# Mutating an antibody Fv against a YtkA-like domain

Target, a YtkA-like domain-containing protein from Actinomycetota: MDATLLLSDFAEAVNGKLYVMGGGWNVLFAGGQPVNTSLAILVVVPWDQTNQKHALTIELLTDDGEPVDVGGQQVAVSGDFEVGRPPGVKPGTSMNTPFVWNFNGLVLEPGGYEWKLAIDGEPVTSRAFQVLAAPGAANA

Starting heavy chain (HC) and light chain (LC), each numbered sequentially: VH: EVQLVESGGGLVQPGGSLRLSCAASGFTISDYRMHWVRQAPGKGLEWVAYISSSGGSTDYADSVKGRFTISADTSKNTAYLQMNSLRAEDTAVYYCSRKPPFQLVGEYEDYWGQGTLVTVSS VL: DIQMTQSPSSLSASVGDRVTITCRASQALGILLAWYQQKPGKAPKLLIYAVRNLESGVPSRFSGSGSGTDFTLTISSLQPEDFATYYCQSDLGYLTFGQGTKVEIK

The predicted pose of the binder on its target:
């Protein structure tokens, strides 16, 4: 099962379609300050995996692979999904499903980070990014 | 005040039928996945069945496939478990539980009913 | 089909003891692992979700750890109210429970 993960300033999934604003960055100049980030995700579900439950998880990790907590809460999503077979779709056709999560007010220290997406317990994709000191911050 | 109240348990003979109800309050049942989980006396927890939000999809444990049917009536905000061809090994406390499709880790919620006892005895 | 195996099946311990319960899954779970506590005649109570996160109102003496297929519930200093049966549970595939670990007073 394949997925695409894109970092963005804002995203929305409406009627099976992704709407993405400010997508494609991998560097934030906002270390120690609150930021808003969005994950825009497209999962491609093979026909033989439609009409069944799949587990999905997304974790924010440091570049050392450690879970990230913000305000005493782990930054992660867990849940399940399933994709149907609409009438008239040719058998064997992969079915796409979008997901969006908006994380508002994240405070991250300068450093390397990675969003990791897994489906049914198996890593599928990830997206690394860096957080740098906010503009005008002195070298501590 | 989220509540789940199971009812309809009782004593039944092997081969008999029984319908369990899970009455929901404080939320709309069609917004959640609903599950039945059972526990035989002195044994562990066993998942039995689920119904997806909006009622489109159901699934069952192998031990009950073909004999049990999960359903939901949104007008009564109630989930049901129809149990047919009951066997002695179906004797258990039956719990209903709700789960949202997705949840942020920091906003996790877990709700179970009090359970209803089903005894299958000749 | 996912199998969840707990160890030990039962244990006897005294108040103040450190208790460790393990759970092994037949395949990797990611963060799809929770721990439940159950007392006789009661519904199961969630303790820990997503491997290591305490449910609201759960005392800090409870902790969860692990990754891949191997997970651990630890009670750092056992209290009288902690004598119960503990279950690991995963949402991978279907809701799958371990067989339970009974913690008894010694």
């Amino acid at each position: 099962m394949d997925a695409t993960l894109l970092l963005s300033d804002f995203a929305e999934a409406v009627n099976g379609k992704l709407y993405v604003m400010g997508g494609g960055w991998n560097v934030l100049f906002a270390g120690g300050q609150p930021v808003n980030t969005s994950l825009a995700i497209l999962v491609v579900v093979p026909w033989d995996q439609t009409n069944q439950k799949h587990a999905l998880t997304i974790e924010l990790l440091t570049d050392d692979g450690e879970p990230v907590d913000v305000g005493g809460q782990q930054v992660a999503v867990s849940g399940d999904f399933e994709v149907g077979r609409p009438p008239g779709v040719k058998p064997g056709t992969s079915m796409n499903t979008p997901f969006v999560w908006n994380f508002n007010g994240l405070v991250l220290e300068p450093g390397g980070y990675e969003w990791k997406l897994a489906i049914d317990g198996e890593p599928v994709t990830s997206r690394a990014f860096q957080v740098l000191a906010a503009p005008g911050a002195a070298n501590a | 005040e989220v509540q789940l109240v199971e009812s309809g348990g009782g004593l039944v003979q092997p081969g008999g039928s029984l319908r369990l109800s899970c009455a929901a309050s404080g939320f709309t049942i069609s917004d959640y996945r609903m599950h039945w989980v059972r526990q035989a006396p002195g044994k562990g927890l066993e998942w039995v069945a689920y119904i997806s939000s909006s009622g489109g999809s159901t699934d069952y444990a192998d031990s009950v496939k073909g004999r049990f049917t999960i359903s939901a009536d949104t007008s009564k905000n109630t989930a049901y478990l129809q149990m047919n061809s009951l066997r002695a090994e179906d004797t258990a406390v039956y719990y209903c539980s709700r789960k949202p499709p997705f949840q942020l880790v920091g906003e996790y919620e877990d709700y179970w009913g009090q359970g209803t006892l089903v005894t299958v005895s000749s | 089909d996912i199998q969840m195996t707990q160890s030990p099946s039962s244990l006897s311990a005294s108040v103040g003891d450190r208790v460790t319960i393990t759970c092994r899954a037949s395949q990797a779970l990611g963060i799809l692992l929770a721990w439940y506590q159950q007392k006789p005649g009661k519904a199961p109570k969630l303790l820990i979700y997503a491997v290591r996160n305490l449910e609201s109102g759960v005392p800090s003496r409870f902790s969860g750890s692990g990754s891949g297929t191997d997970f651990t519930l630890t009670i750092s200093s056992l209290q009288p109210e902690d004598f119960a049966t503990y279950y690991c549970q995963s949402d991978l595939g279907y809701l799958t429970f371990g067989q339970g670990t009974k913690v008894e007073i010694k």

Nothing was measured in a laboratory: all structures were predicted, and each effect was judged from the modelled interface.

## LC arginine 52 to phenylalanine

Computed binding fell sharply with this CDR-L2 mutation, leaving the starting design as the current lead. LC Arg52 had rested against target Pro67 and formed a salt bridge with target Asp69. Phenylalanine cannot pair with a carboxylate, which may explain why the variant had no reliable binding pose.

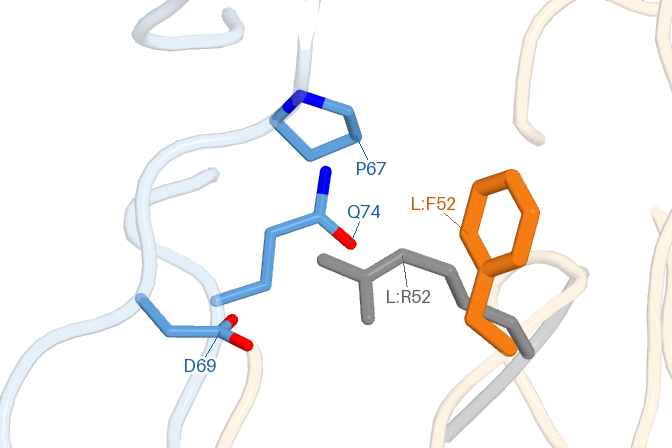
LC arginine 52 (gray) to phenylalanine (orange), with target Pro67, Asp69 and Gln74 (blue). Dashes in these pictures mark polar contacts in a single prediction; only those that persist from model to model count as bonds in the text.

## LC isoleucine 31 to arginine

With arginine at this CDR-L1 position, the variant ranked far lower and was dropped. LC Ile31 had packed against target Thr57 and Glu59. Although arginine could in principle pair with that glutamate, the modelled complex became uncertain, suggesting that isoleucine's fit mattered more than charge here.

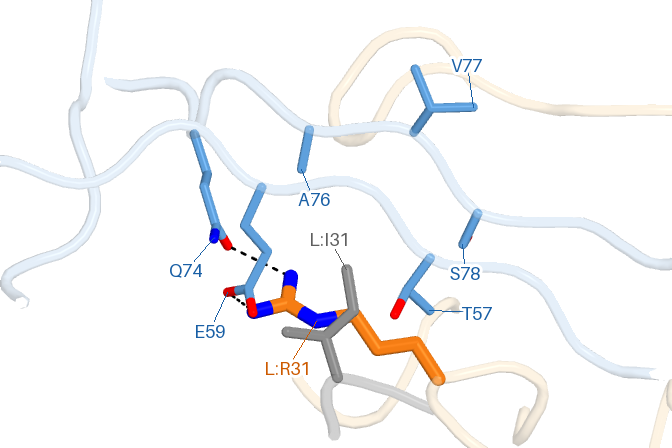
LC isoleucine 31 to arginine, with target Thr57, Glu59 and Ser78.

## LC aspartate 91 to glutamate

Lengthening this CDR-L3 side chain left computed binding about unchanged, and the current lead stayed. LC Asp91 had grazed target Lys53, whereas glutamate grazed target Ala55 and Asp80. New packing elsewhere, of HC Leu104 on target Val77 and LC Tyr94 on target Lys53, brought no net benefit.

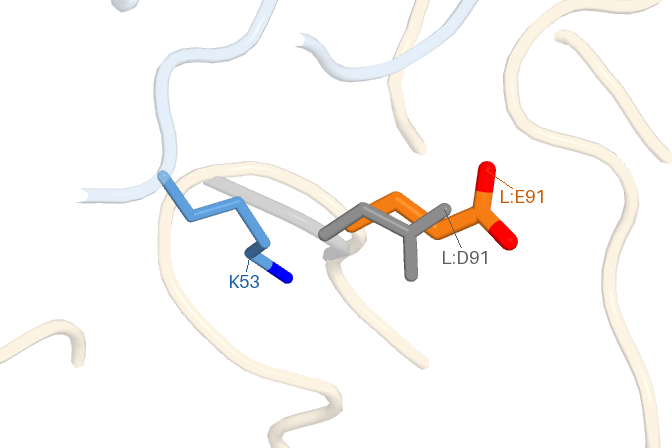
LC aspartate 91 to glutamate, beside target Lys53.

## LC leucine 32 to serine

This CDR-L1 mutation was predicted to impair binding and was not kept. LC Leu32 had lain against target Thr57, which the small, polar serine hardly reached. That loss apparently outweighed new contacts of HC Val105 with target Gln74 and LC Leu92 with target Ala55.

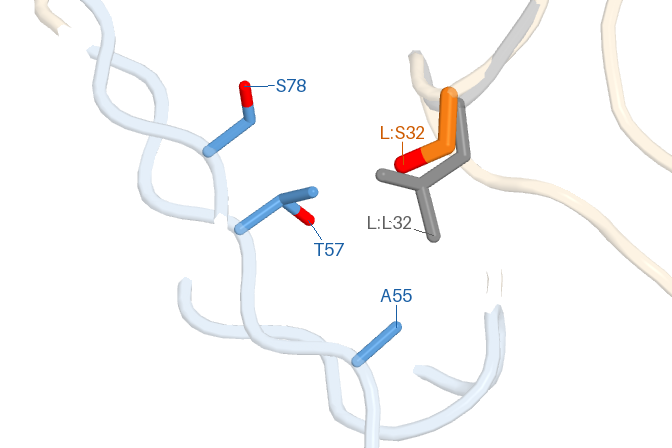
LC leucine 32 to serine, with target Ala55, Thr57 and Ser78.

## HC leucine 104 to aspartate

The predicted effect of this CDR-H3 mutation was strongly negative, so leucine stayed. HC Leu104 had packed against target Phe103, and the variant could not be placed with confidence. A carboxylate is costly to strip of water, and an aromatic neighbour probably offered little in return.

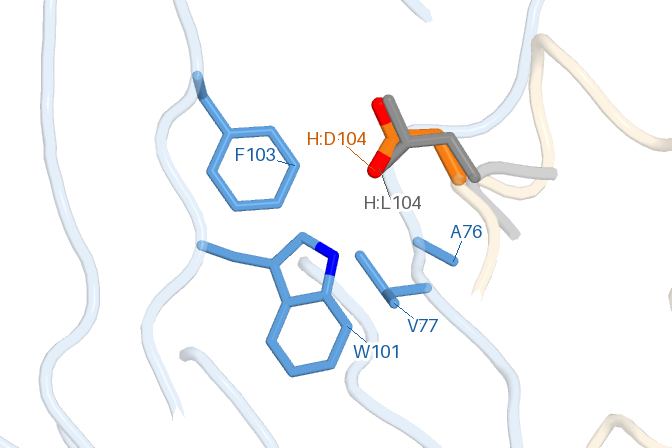
HC leucine 104 to aspartate, with target Val77, Trp101 and Phe103.

## LC leucine 29 to glycine

Removing this CDR-L1 side chain sent computed binding far down, and the variant was discarded. LC Leu29 had only brushed target Gly121, so its contacts did not explain the loss of a dependable pose. Leucine may have supported the loop's shape, which flexible glycine would do poorly.

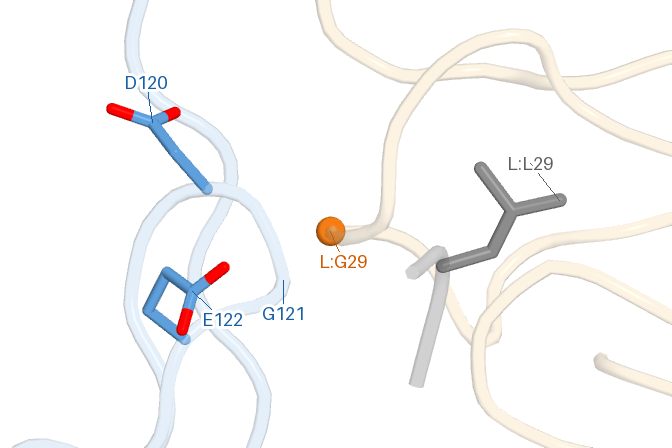
LC leucine 29 to glycine, with the variant overlaid on the earlier pose beside target Asp120, Gly121 and Glu122.

## LC leucine 92 to glycine

This CDR-L3 variant ranked lower than the current lead and was set aside. LC Leu92 had packed against target Asp120, while glycine made only a glancing contact with target Ala55. HC Leu104 gained packing on target Val77, but this seemingly could not replace the missing side chain.

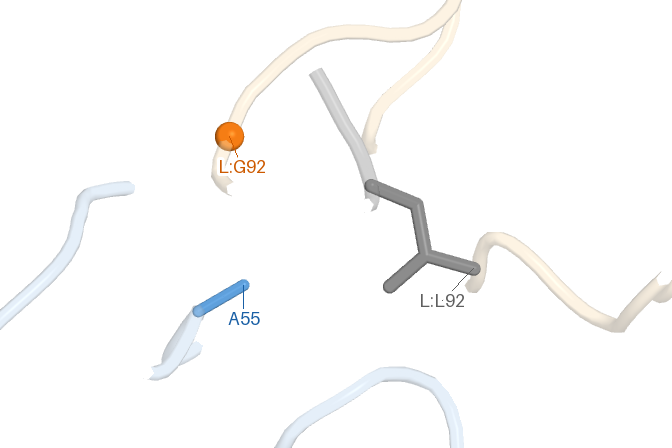
LC leucine 92 to glycine, with the old binder overlaid on the new pose beside target Ala55.

## LC arginine 52 to valine

With valine in CDR-L2, the Fv was predicted to bind far worse, and arginine was retained. No convincing complex emerged. Like phenylalanine, valine lacked a charge to pair with target Asp69, so the two results pointed to the salt bridge more than to size.

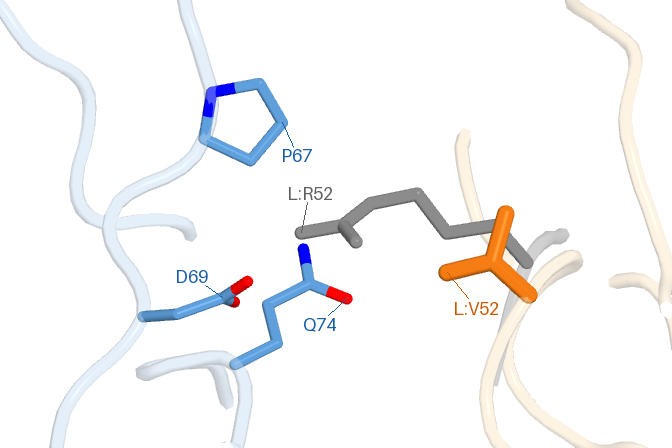
LC arginine 52 to valine, with target Pro67, Asp69 and Gln74.

## LC arginine 52 to isoleucine

Isoleucine at the same position lowered computed binding, though less severely, and was also rejected. It lightly touched target Gln74, losing arginine's contacts with target Pro67 and Asp69, while LC Tyr94 gained packing on target Lys53. The missing salt bridge again offered a likely cause, but the contacts did not clearly explain the milder penalty.

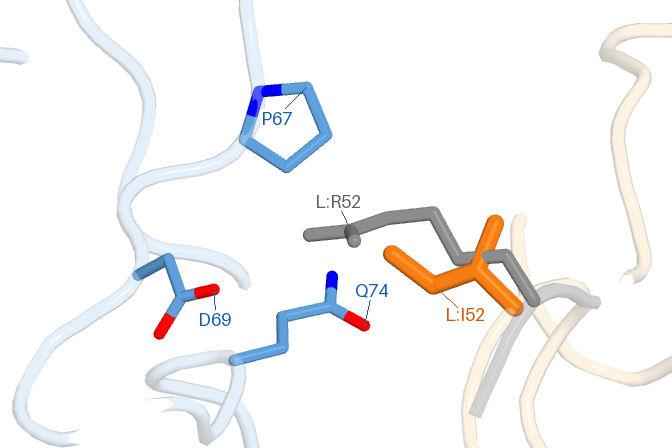
LC arginine 52 to isoleucine, with target Pro67, Asp69 and Gln74.

## LC leucine 32 to phenylalanine

An aromatic ring at this CDR-L1 position was predicted to impair binding greatly, and the current lead stood. Leucine had fitted against target Thr57, whereas this variant had no trustworthy pose. Taken with the serine result, this suggested a space that needed filling but could not accept a rigid ring.

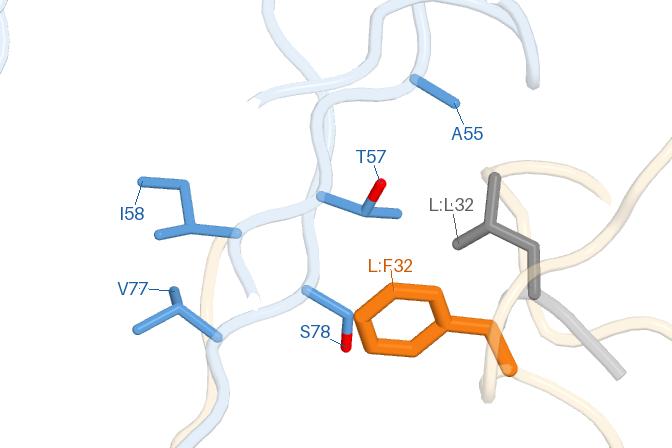
LC leucine 32 to phenylalanine, with target Ala55, Thr57 and Ser78.

## HC tyrosine 50 to lysine

This CDR-H2 variant ranked far lower and was abandoned. HC Tyr50 had only skimmed target Lys53 and Glu82, too little to explain why the pose became uncertain. The new lysine may have repelled target Lys53, or the ring may have supported neighbouring binder residues.

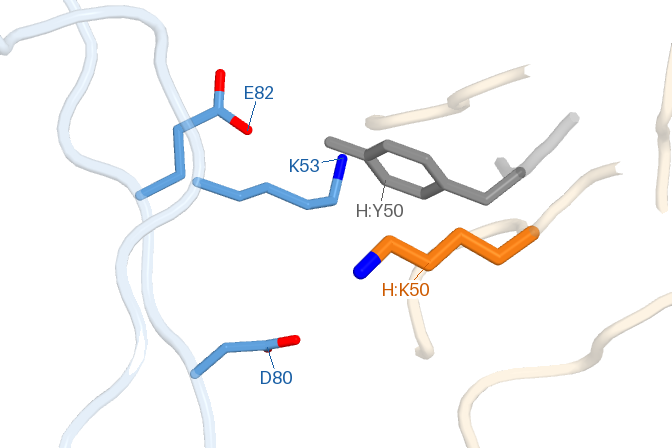
HC tyrosine 50 to lysine, with target Lys53, Asp80 and Glu82.

## LC leucine 92 to lysine

Computed binding went down with lysine at this CDR-L3 position, so leucine remained. Leucine's packing partner, target Asp120, was acidic, yet the opposite charge yielded no reliable complex. Since glycine had also ranked lower, the position seemed to depend on leucine's nonpolar bulk.

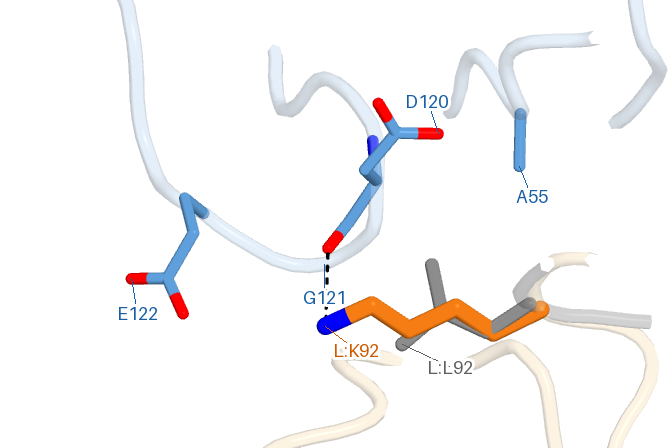
LC leucine 92 to lysine, with target Ala55, Asp120 and Glu122.

## LC isoleucine 31 to alanine

Trimming this CDR-L1 side chain had a strongly negative predicted effect, and the mutation was dropped. The Fv's placement became doubtful, and alanine was probably too short to cover target Thr57 and Glu59. Both a longer and a shorter residue had now fared poorly, consistent with a need for isoleucine's branched shape.

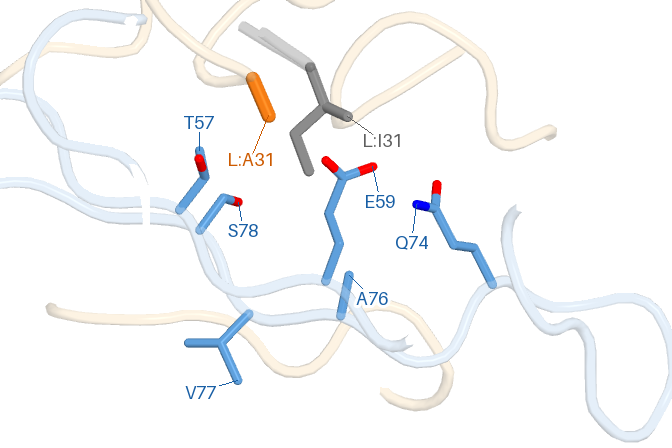
LC isoleucine 31 to alanine, with target Thr57, Glu59 and Ser78.

## HC phenylalanine 102 to leucine

This CDR-H3 mutation was predicted to improve binding, and the variant became the current lead. Phenylalanine had contacted target Leu56, Gly79, Asp80, Phe81, Phe99 and Trp101. Leucine exchanged target Asp80 and Phe81 for Val77 and Ser78 while keeping the rest, so a smaller, more flexible side chain may have settled better into this largely hydrophobic patch.

Elsewhere, HC Leu104 gained packing on target Trp101, and hydrogen bonds formed from HC Ser52 to target Glu82 and from LC Asn53 to target Gln73. The backbone hydrogen bond between HC Pro101 and target Asp80 was lost.

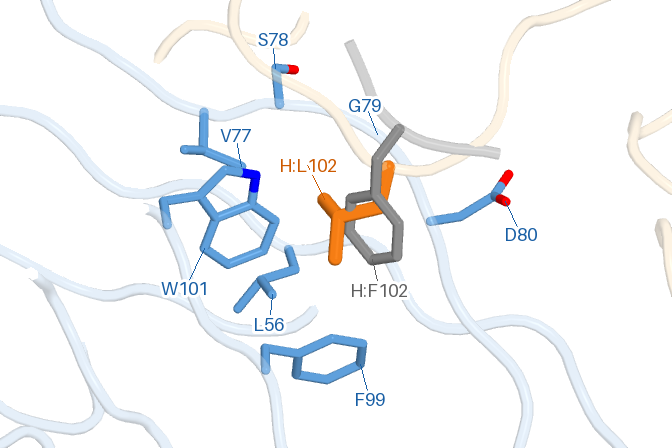
HC phenylalanine 102 to leucine, with target Leu56, Val77, Ser78, Phe99 and Trp101.

## LC glycine 30 to arginine

Added alongside HC Leu102, this CDR-L1 mutation raised computed binding and was carried forward. Glycine had made no consistent target contact. Arginine lay against target Thr57, Ala118 and Gly121 and formed a salt bridge with target Glu59, gains that apparently outweighed the like charge of nearby target Lys116.

LC Ile31 also gained packing on target Ser78, as did LC Tyr94 on target Lys53. HC Arg33 lost packing on that lysine, and HC Ser52 lost its hydrogen bond to target Glu82.

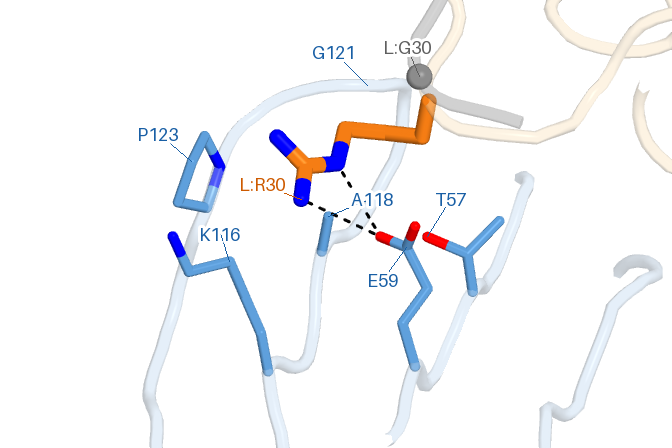
LC glycine 30 to arginine, with target Thr57, Glu59, Lys116, Ala118 and Gly121.

## LC glycine 93 to arginine

With this CDR-L3 mutation added to the previous two, the variant ranked higher and became the current lead. Glycine's backbone had hydrogen-bonded to target Lys53, which arginine scarcely touched, so its own contacts did not explain the gain.

The benefit may have been indirect. HC Arg33 regained packing on target Lys53 and formed a salt bridge with target Glu82. HC Tyr50 hydrogen-bonded to the backbone of target Lys53, while LC Tyr94 lost its packing on that residue.

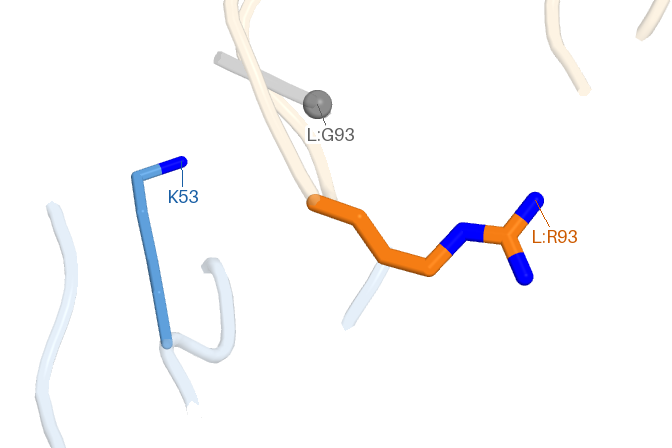
LC glycine 93 to arginine, beside target Lys53.

## The resulting design

The best design combined HC phenylalanine 102 to leucine, LC glycine 30 to arginine and LC glycine 93 to arginine. It was predicted to bind far better than the starting Fv, with a confidently modelled interface.

Final sequences: VH: EVQLVESGGGLVQPGGSLRLSCAASGFTISDYRMHWVRQAPGKGLEWVAYISSSGGSTDYADSVKGRFTISADTSKNTAYLQMNSLRAEDTAVYYCSRKPPLQLVGEYEDYWGQGTLVTVSS VL: DIQMTQSPSSLSASVGDRVTITCRASQALRILLAWYQQKPGKAPKLLIYAVRNLESGVPSRFSGSGSGTDFTLTISSLQPEDFATYYCQSDLRYLTFGQGTKVEIK

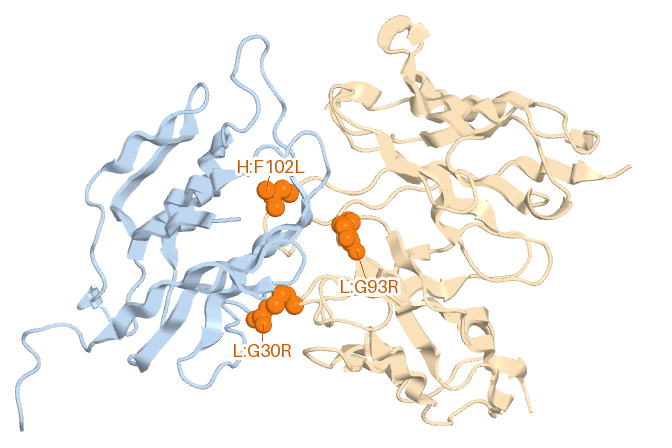
The whole final complex, with the target pale blue, the binder pale orange and the mutated side chains as orange spheres.

## What this target wanted from a binder

The predictions favored a CDR-H3 that paired with a target strand, through backbone hydrogen bonds from HC Gln103 to target Ser78 and from HC Val105 to target Ala76. Hydrophobic side chains at HC 102 and 104 covered target Leu56, Phe99, Trp101 and Phe103, with leucine preferred over phenylalanine at HC 102.

Around this core, they favored arginines that reached the target's acids: LC Arg52 for Asp69, LC Arg30 for Glu59, and HC Arg33, which was never mutated, for Asp80 and Glu82. Arginine also helped at LC 93, perhaps indirectly. Branched aliphatic residues suited LC 31 and 32, against target Thr57, and LC 92, against target Asp120.

The predictions argued against shrinking those aliphatic residues, placing a ring at LC 32, or making LC 31 or 92 positive merely because an acid lay nearby. They also disfavored nonpolar residues at LC 52, aspartate at HC 104, glycine at LC 29 and lysine at HC 50. Added positive charge was predicted to help only where it replaced glycine and sacrificed no existing side chain.